# A nanobody against a bacterial redox protein, change by change

The target is the bacterial redox-active disulfide protein 2, or possibly one domain of it: MEIRILGPGCPRCHEVEKRTINVLAQLSVAADVQKISDIKKIMEYSIIGTPGLVINGNVKCSGRIPSLEEIKRWIQEAVA

The binder is a nanobody (VHH) that starts as: EVQLVESGGGLVQAGGSLRLFCAASGFTFSDYWMAWLRQAPGKRREWVALITSGGTALYADSVKDRFTISRDNAKNTVSLQMNSLKPEDTAIYFCARFSWDRGGLWGQGTQVTVSS

Predicted complex (target, then binder):
């Protein structure tokens, strides 16, 4: 499972990363979690707001901090 | 209220040119990065071009060297000059406000149709 967190490394981006890591640990799921801050790479996901959360190349949200329940659902969907 | 209004779309022959405009209102335009995105029938919306608040432009590889994004902070407008148009450029084109720390905004779009 590949997870990408899109943004400039601000507190909001750190919160998305922290929530994602917590859910991965809670579900015992291994994932390659990376933060992407290069604007050209971010724009290749065709988003217009950060933070962004991408799971296996699919943008799950952008421009907001997703809830723990949302992240849990998306990770469970990706492992199914 | 924040608004982005696109204009300048239409029907053009392949190899032709078209200029799109986006009028922005309701926010401090000069502080924001602006973008153009497009959505072709049956496809996901894809980025086309981005211009920073400082005027630096970035382009998707598919339009590089054919399209030019520009902004006029005095008129609160962003524009997209589209040259050497191809049928695959046919799409609804959206003006967008990019945001690093919140949701972006986009308008209702303007249709561009490139005939062969």
């Amino acid at each position: 499972m590949e997870i990408r967190i899109l943004g400039p490394g601000c507190p909001r981006c750190h919160e998305v990363e922290k929530r994602t890591i917590n859910v991965l640990a809670q579900l015992s799921v291994a994932a390659d979690v990376q933060k992407i801050s290069d604007i050209k790479k971010i724009m290749e996901y065709s988003i217009i707001g950060t933070p962004g959360l991408v799971i296996n190349g699919n943008v799950k949200c952008s421009g907001r901090i997703p809830s723990l329940e949302e992240i849990k659902r998306w990770i469970q969907e990706a492992v199914a | 209220e924040v608004q982005l209004v696109e204009s300048g779309g239409g029907l053009v022959q392949a190899g032709g040119s078209l200029r799109l405009f986006c009028a922005a209102s309701g926010f401090t335009f000069s502080d924001y990065w602006m973008a153009w995105l497009r959505q072709a029938p049956g496809k996901r919306r894809e980025w086309v071009a981005l211009i920073t608040s400082g005027g630096t432009a970035l382009y998707a590889d598919s339009v590089k060297d054919r399209f030019t994004i520009s902004r006029d902070n005095a008129k609160n407008t962003v524009s997209l000059q589209m040259n050497s148009l191809k049928p695959e450029d046919t799409a609804i084109y959206f003006c967008a406000r990019f945001s690093w720390d919140r949701g972006g905004l986009w308008g209702q779009g303007t249709q561009v149709t490139v005939s062969s």

Residues are numbered sequentially along each chain, without an antibody numbering scheme. All structures and outcomes here are computed, and none is measured in an experiment.

The site combines the target's helical Ile39, Lys40, Ile42, Met43 and Glu44 with its loop from Ser46 to Pro51, bordered by Pro8, Arg12 and Gly63. The nanobody meets it with all three CDR loops and part of its framework. Each variant is compared with the parent, meaning the best design so far.

## 1. Is Ser99Leu predicted to leave the target bound more firmly than the parent does?

No, less firmly, so the parent stays. This CDR3 residue hydrogen-bonds backbone to backbone with the target's Ile48 and Thr50, and leucine keeps both bonds without adding packing of its own. The binder's Asp101 gains contact with target Cys10 and Arg12, but its Phe98 loses target Ile39. The larger side chain may shift the loop.

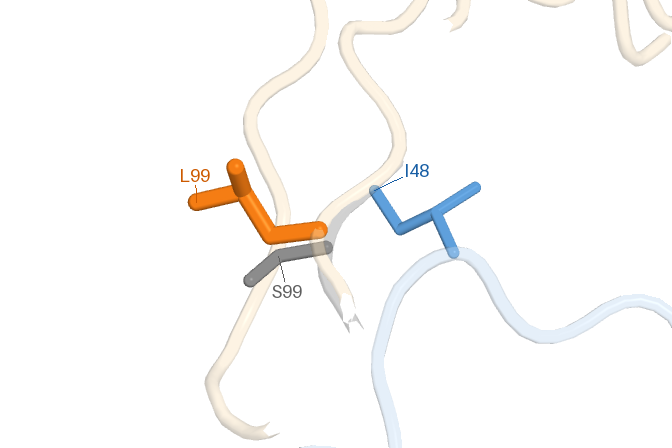
Ser99Leu beside target Ile48, with the old side chain in gray, the new one in orange and the target's residues in blue. Only one of the repeated predictions is pictured each time, with dashes for its possible hydrogen bonds; only those that persist from model to model count as bonds in the text.

## 2. Are Leu58Ile, Ser99Asp and Asp101Gly together predicted to strengthen or weaken binding?

They are predicted to weaken it and are dropped. In CDR2, residue 58 moves from target Ile39 to Lys40. In CDR3, Asp99 keeps the backbone bonds, while Gly101 still bonds to target Arg12 and adds bonds to Thr50, which the binder's Trp100 stops bonding to. Lost hydrophobic packing could contribute, but no single change can be blamed.

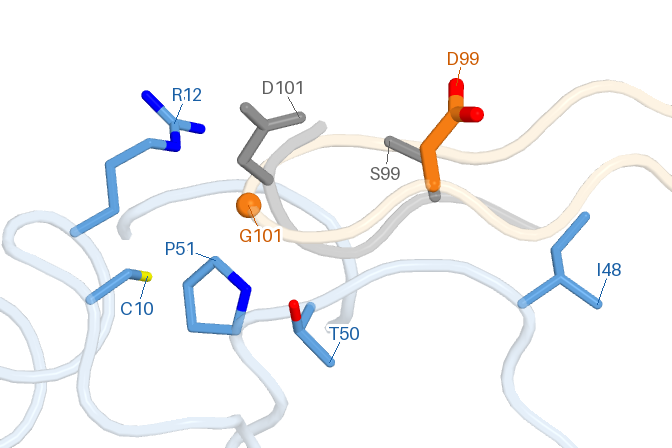
Ser99Asp and Asp101Gly with target Cys10, Arg12, Ile48, Thr50 and Pro51.

## 3. Would Arg97Tyr be a step backward for this binder?

Yes, predicted binding worsens, and arginine stays. Either residue at this CDR3 position only grazes target Ile48. The losses appear in the framework, where Leu37 and Trp47 stop packing against target Ser46, and Trp47 loses its hydrogen bond to the backbone of target Met43. The effect therefore seems indirect, perhaps through how the nanobody sits.

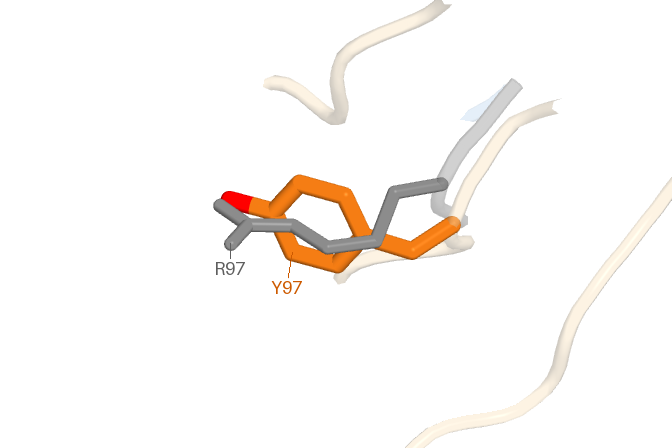
Arg97Tyr, with no target residue close enough to be drawn.

## 4. Does Trp33Tyr reduce the binder's affinity for the target?

No, predicted affinity increases, and this variant becomes the parent. Both aromatic side chains at this CDR1 position rest against target Ile39. The smaller tyrosine may fit there more easily, though the unchanged contacts do not explain the gain.

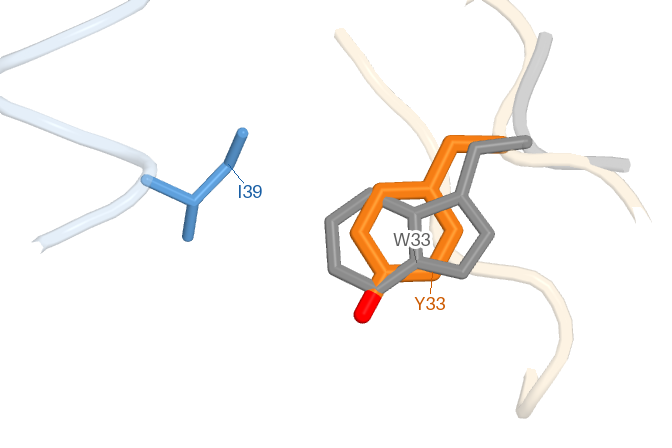
Trp33Tyr beside target Ile39.

## 5. Up, down or flat: how does Asp101Glu affect predicted binding?

Flat, so the parent keeps aspartate. Both versions of this CDR3 residue make a backbone hydrogen bond with target Arg12. Glutamate offers the same negative charge on a longer side chain, and the extra reach brings no new contact.

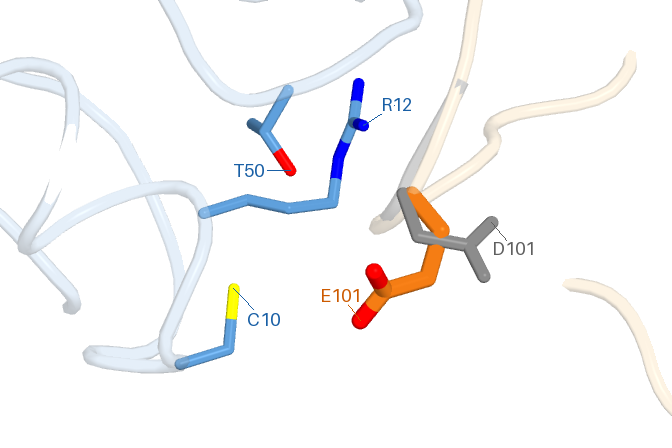
Asp101Glu with target Cys10, Arg12 and Thr50.

## 6. Does Gly103Pro confer improved recognition of the target?

No, predicted recognition is about the same, and the parent stands. Proline has no backbone NH to donate, and this CDR3 position trades its hydrogen bond with target Gly63 for packing against it. The binder's Trp100 makes a similar trade at target Thr50, while its Asp101 gains contact with target Cys10 and Arg12. The exchanges appear to balance.

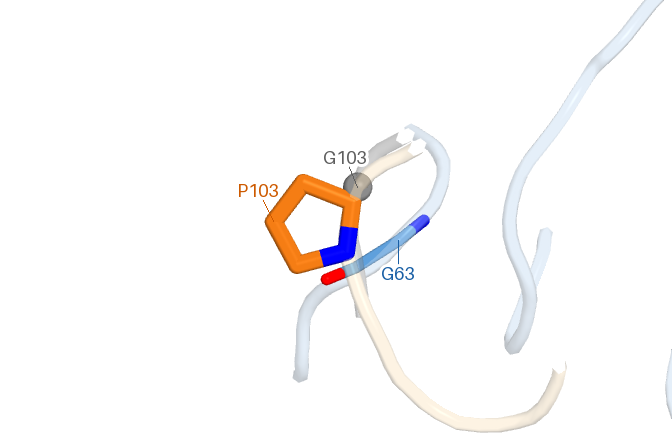
Gly103Pro beside target Gly63.

## 7. Do Ser99Leu, Arg102Lys and Gly104Thr leave the target held more firmly?

No, far less firmly in the prediction, and all are discarded. In the parent, these CDR3 positions supply backbone bonds to target Ile48 and Thr50, and Gly104 brushes target Ile48 and Gly49. The variant cannot be placed reliably, so its contacts are unknown. Ser99Leu is already unfavorable alone, but the other changes may deepen the loss.

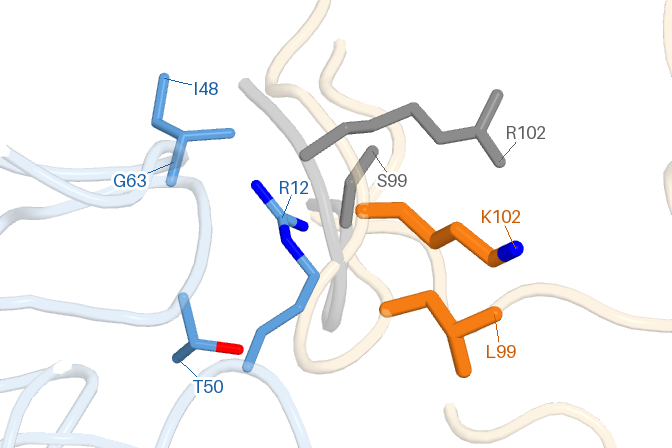
Ser99Leu and Arg102Lys with target Arg12, Ile48, Thr50 and Gly63.

## 8. Is Phe98Tyr predicted to strengthen or weaken binding?

It is predicted to weaken binding greatly, so phenylalanine stays. Either ring at this CDR3 position lies against the target's Ile39, Met43 and Ile48, but tyrosine brings a polar hydroxyl into that greasy pocket. The binder's Tyr33 loses target Ile39, its Trp100 loses target Ile42, and its Trp47 loses the bond to target Met43. A new backbone bond from binder Asp101 to target Thr50 does not compensate. The hydroxyl probably disturbs a close fit.

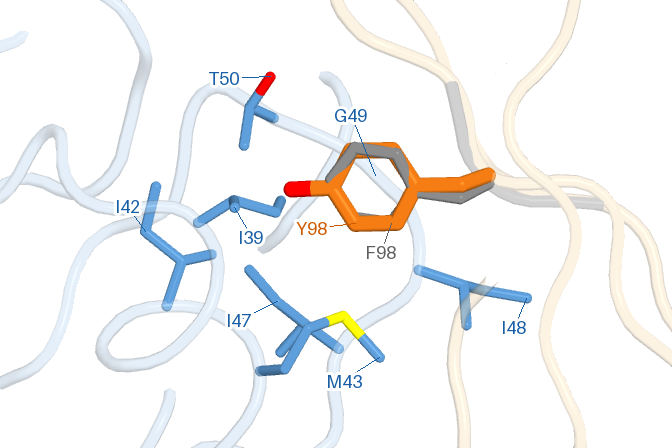
Phe98Tyr among target Ile39, Ile42, Met43 and Ile47 to Thr50.

## 9. Would Tyr33Pro, Gly54Lys and Gly103Pro be a step backward?

No, the prediction is more like standing still, and the parent is kept. Pro33 still packs against target Ile39, so that contact does not require an aromatic ring. Residue 54 in CDR2 has no lasting target contact either way, and Pro103 again swaps a bond to target Gly63 for packing. The binder's Trp100 and Asp101 gain packing around target Gly7, Pro8 and Thr50, while Trp100 loses its Thr50 bond and binder Leu58 leaves target Ile39. Individual gains and losses may cancel.

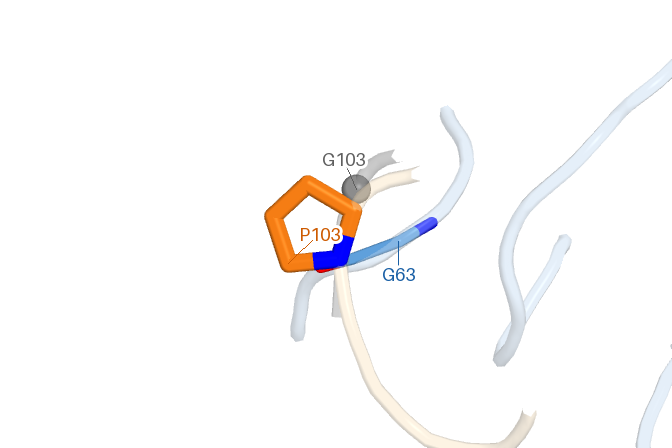
Gly103Pro, one of this variant's changes, beside target Gly63.

## 10. Do Tyr33Phe, Ser99Pro and Gly103Asp reduce affinity?

Yes, predicted affinity falls sharply, and the variant is set aside. No dependable binding arrangement emerges to compare with the parent's contacts at target Ile39, Ile48, Thr50 and Gly63. Proline at 99 is a plausible suspect, because it removes an NH where the binder's backbone pairs with the target's, but it is not tested alone.

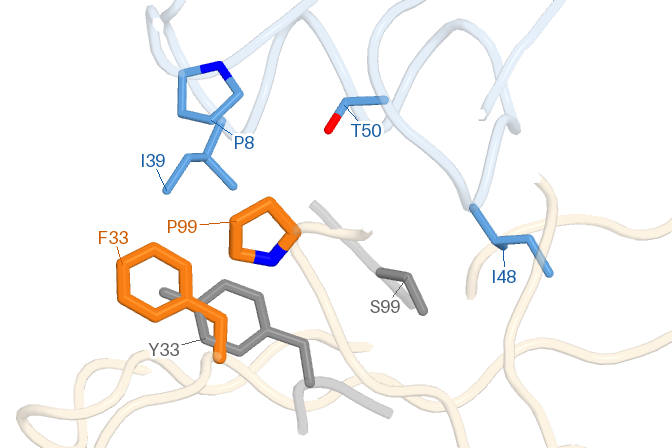
Ser99Pro and Tyr33Phe with target Pro8, Ile39, Ile48 and Thr50.

## 11. Does Gly104Phe send predicted binding up, down or nowhere?

Far down, so glycine stays. This CDR3 glycine only skims target Ile48 and Gly49, and with phenylalanine the model finds no convincing way to seat the binder. There may be no room for a side chain, or the loop may need a bend that glycine allows. Either would also fit the earlier variant containing Gly104Thr.

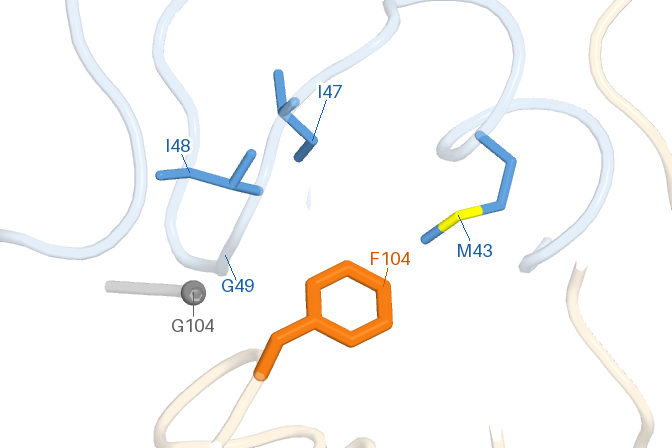
Gly104Phe with target Met43, Ile47, Ile48 and Gly49.

## 12. Do Tyr33Lys, Ala96Gly and Phe98Tyr improve recognition?

No, predicted recognition becomes much worse, and none is kept. In the parent, all three positions pack against the hydrophobic patch of target Ile39, Met43 and Ile48. The changes add a charge, remove a methyl group and add a hydroxyl there, and the resulting complex is too uncertain to interpret. Phe98Tyr is very costly alone, so the other two cannot be judged.

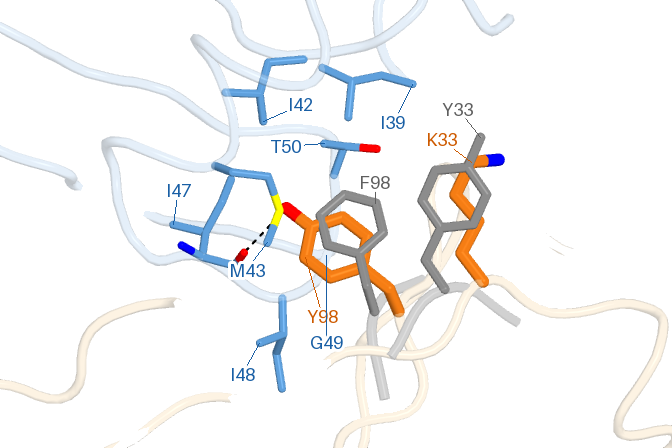
Phe98Tyr and Tyr33Lys with target Ile39, Ile42, Met43 and Ile47 to Thr50.

## 13. Does Asp31Lys leave the target bound more firmly?

No, about as firmly in the model, and the parent is unchanged. Neither residue at this CDR1 position keeps up a contact with the target, which probably explains why reversing the charge matters so little.

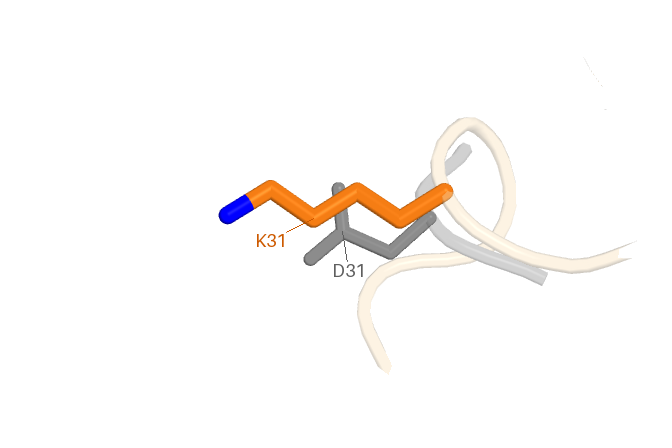
Asp31Lys, with no target residue near enough to be shown.

## 14. Is Arg102Ser predicted to strengthen or weaken binding?

Neither, as predicted binding stays about the same, and arginine remains for now. This CDR3 position bonds backbone to backbone with target Thr50, and serine does so too. The long, positive side chain appears dispensable.

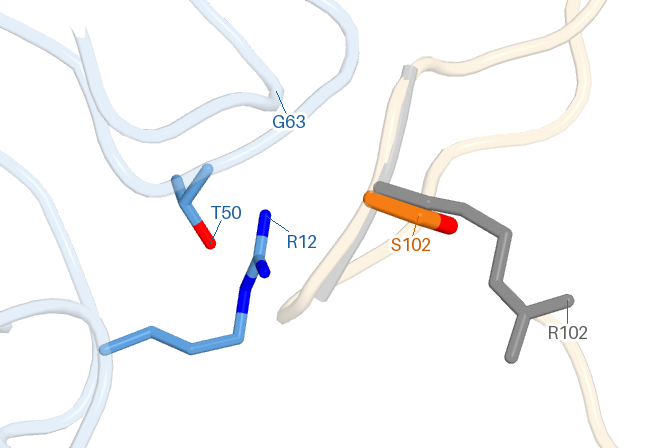
Arg102Ser with target Arg12, Thr50 and Gly63.

## 15. Would Leu58Val, Tyr59Phe and Phe98Met be a step backward?

Yes, predicted binding worsens greatly, and the parent stays. In CDR2, the shorter Val58 keeps target Lys40 but loses Ile39, while residue 59 only brushes Lys40 either way. Met98 holds target Met43 and Ile48 but also loses Ile39. The binder's Trp100 leaves target Ile42, although it and Asp101 gain contacts with target Thr50. Uncovering the isoleucines is a likely cost, but the changes cannot be separated.

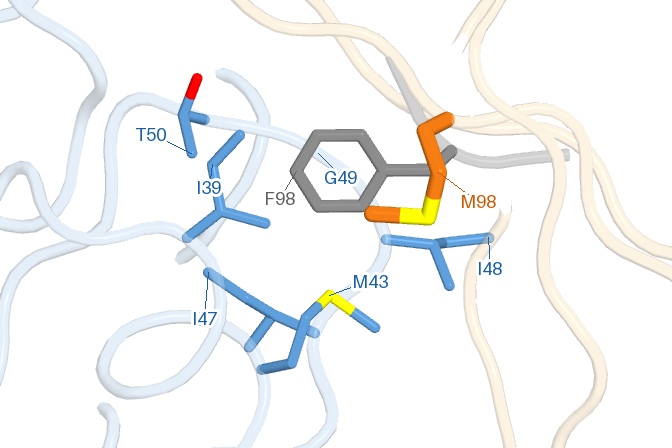
Phe98Met with target Ile39, Met43 and Ile47 to Thr50.

## 16. Does Arg102Gly reduce affinity for the target?

No, predicted affinity increases, and this variant becomes the parent. The backbone bond to target Thr50 persists, so the contacts offer no explanation. Since serine also removes the charge without helping, the gain may come from glycine's backbone freedom or its lack of a side chain.

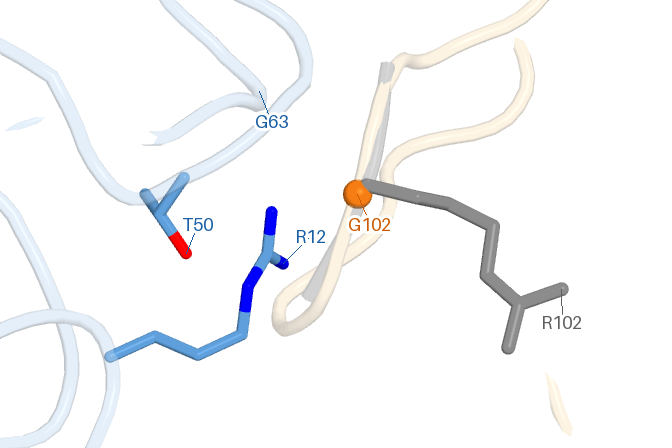
Arg102Gly with target Arg12, Thr50 and Gly63.

## 17. Up, down or flat: how do Gly54Arg, Gly103Pro and Leu105Asp affect predicted binding?

Up, and all three are carried forward. Arg54, like the glycine before it, has no steady hold on the target. Pro103 gives up the bond to target Gly63 and lightly touches target Ile48, Gly49 and Gly63, while CDR3 residue 105 grazes target Ile48 before and after. These contacts do not account for the gain. Gly103Pro alone is neutral in an earlier parent, and no single change can be credited here.

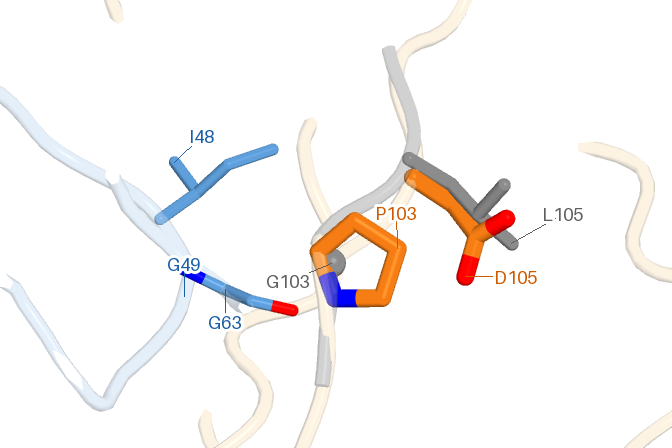
Gly103Pro and Leu105Asp with target Ile48, Gly49 and Gly63.

## The best design

The best design carries Trp33Tyr, Gly54Arg, Arg102Gly, Gly103Pro and Leu105Asp: EVQLVESGGGLVQAGGSLRLFCAASGFTFSDYYMAWLRQAPGKRREWVALITSRGTALYADSVKDRFTISRDNAKNTVSLQMNSLKPEDTAIYFCARFSWDGPGDWGQGTQVTVSS

It is predicted to bind far better than the starting nanobody, and its interface is modelled with confidence. The binder's Phe98 now also reaches target Ile42, and its Asp101 forms a salt bridge with target Arg12. The starting salt bridge between binder Asp61 and target Lys40 is absent.

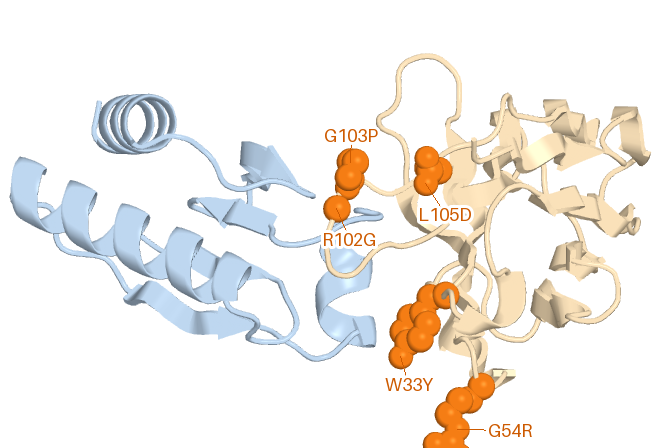
The whole final complex, with the target in pale blue, the binder in pale orange and the side chains that differ from the start as orange spheres.

## What does this target want from a binder?

The predictions favor close, nonpolar cover for the target's Ile39, Ile42, Met43 and Ile48. On the binder, phenylalanine at 98 sits at the center, surrounded by Tyr33, Leu50, Leu58, Ala96 and Trp100, with tyrosine preferred to tryptophan at 33. Framework Leu37, Trp47 and Trp106 extend the contact, though they are never varied.

They also favor a CDR3 whose backbone pairs with target Ile48 and Thr50, with serine at 99 and glycine at 102 and 104. Aspartate and glutamate serve about equally at binder position 101, beside target Arg12. Position 103 tolerates proline, and position 31 tolerates a charge reversal.

The predictions argue against a hydroxyl on the ring at 98, bulk at 99 or 104, and tyrosine at 97. Combinations that pull binder residue 58 or 98 away from target Ile39 never improve predicted binding.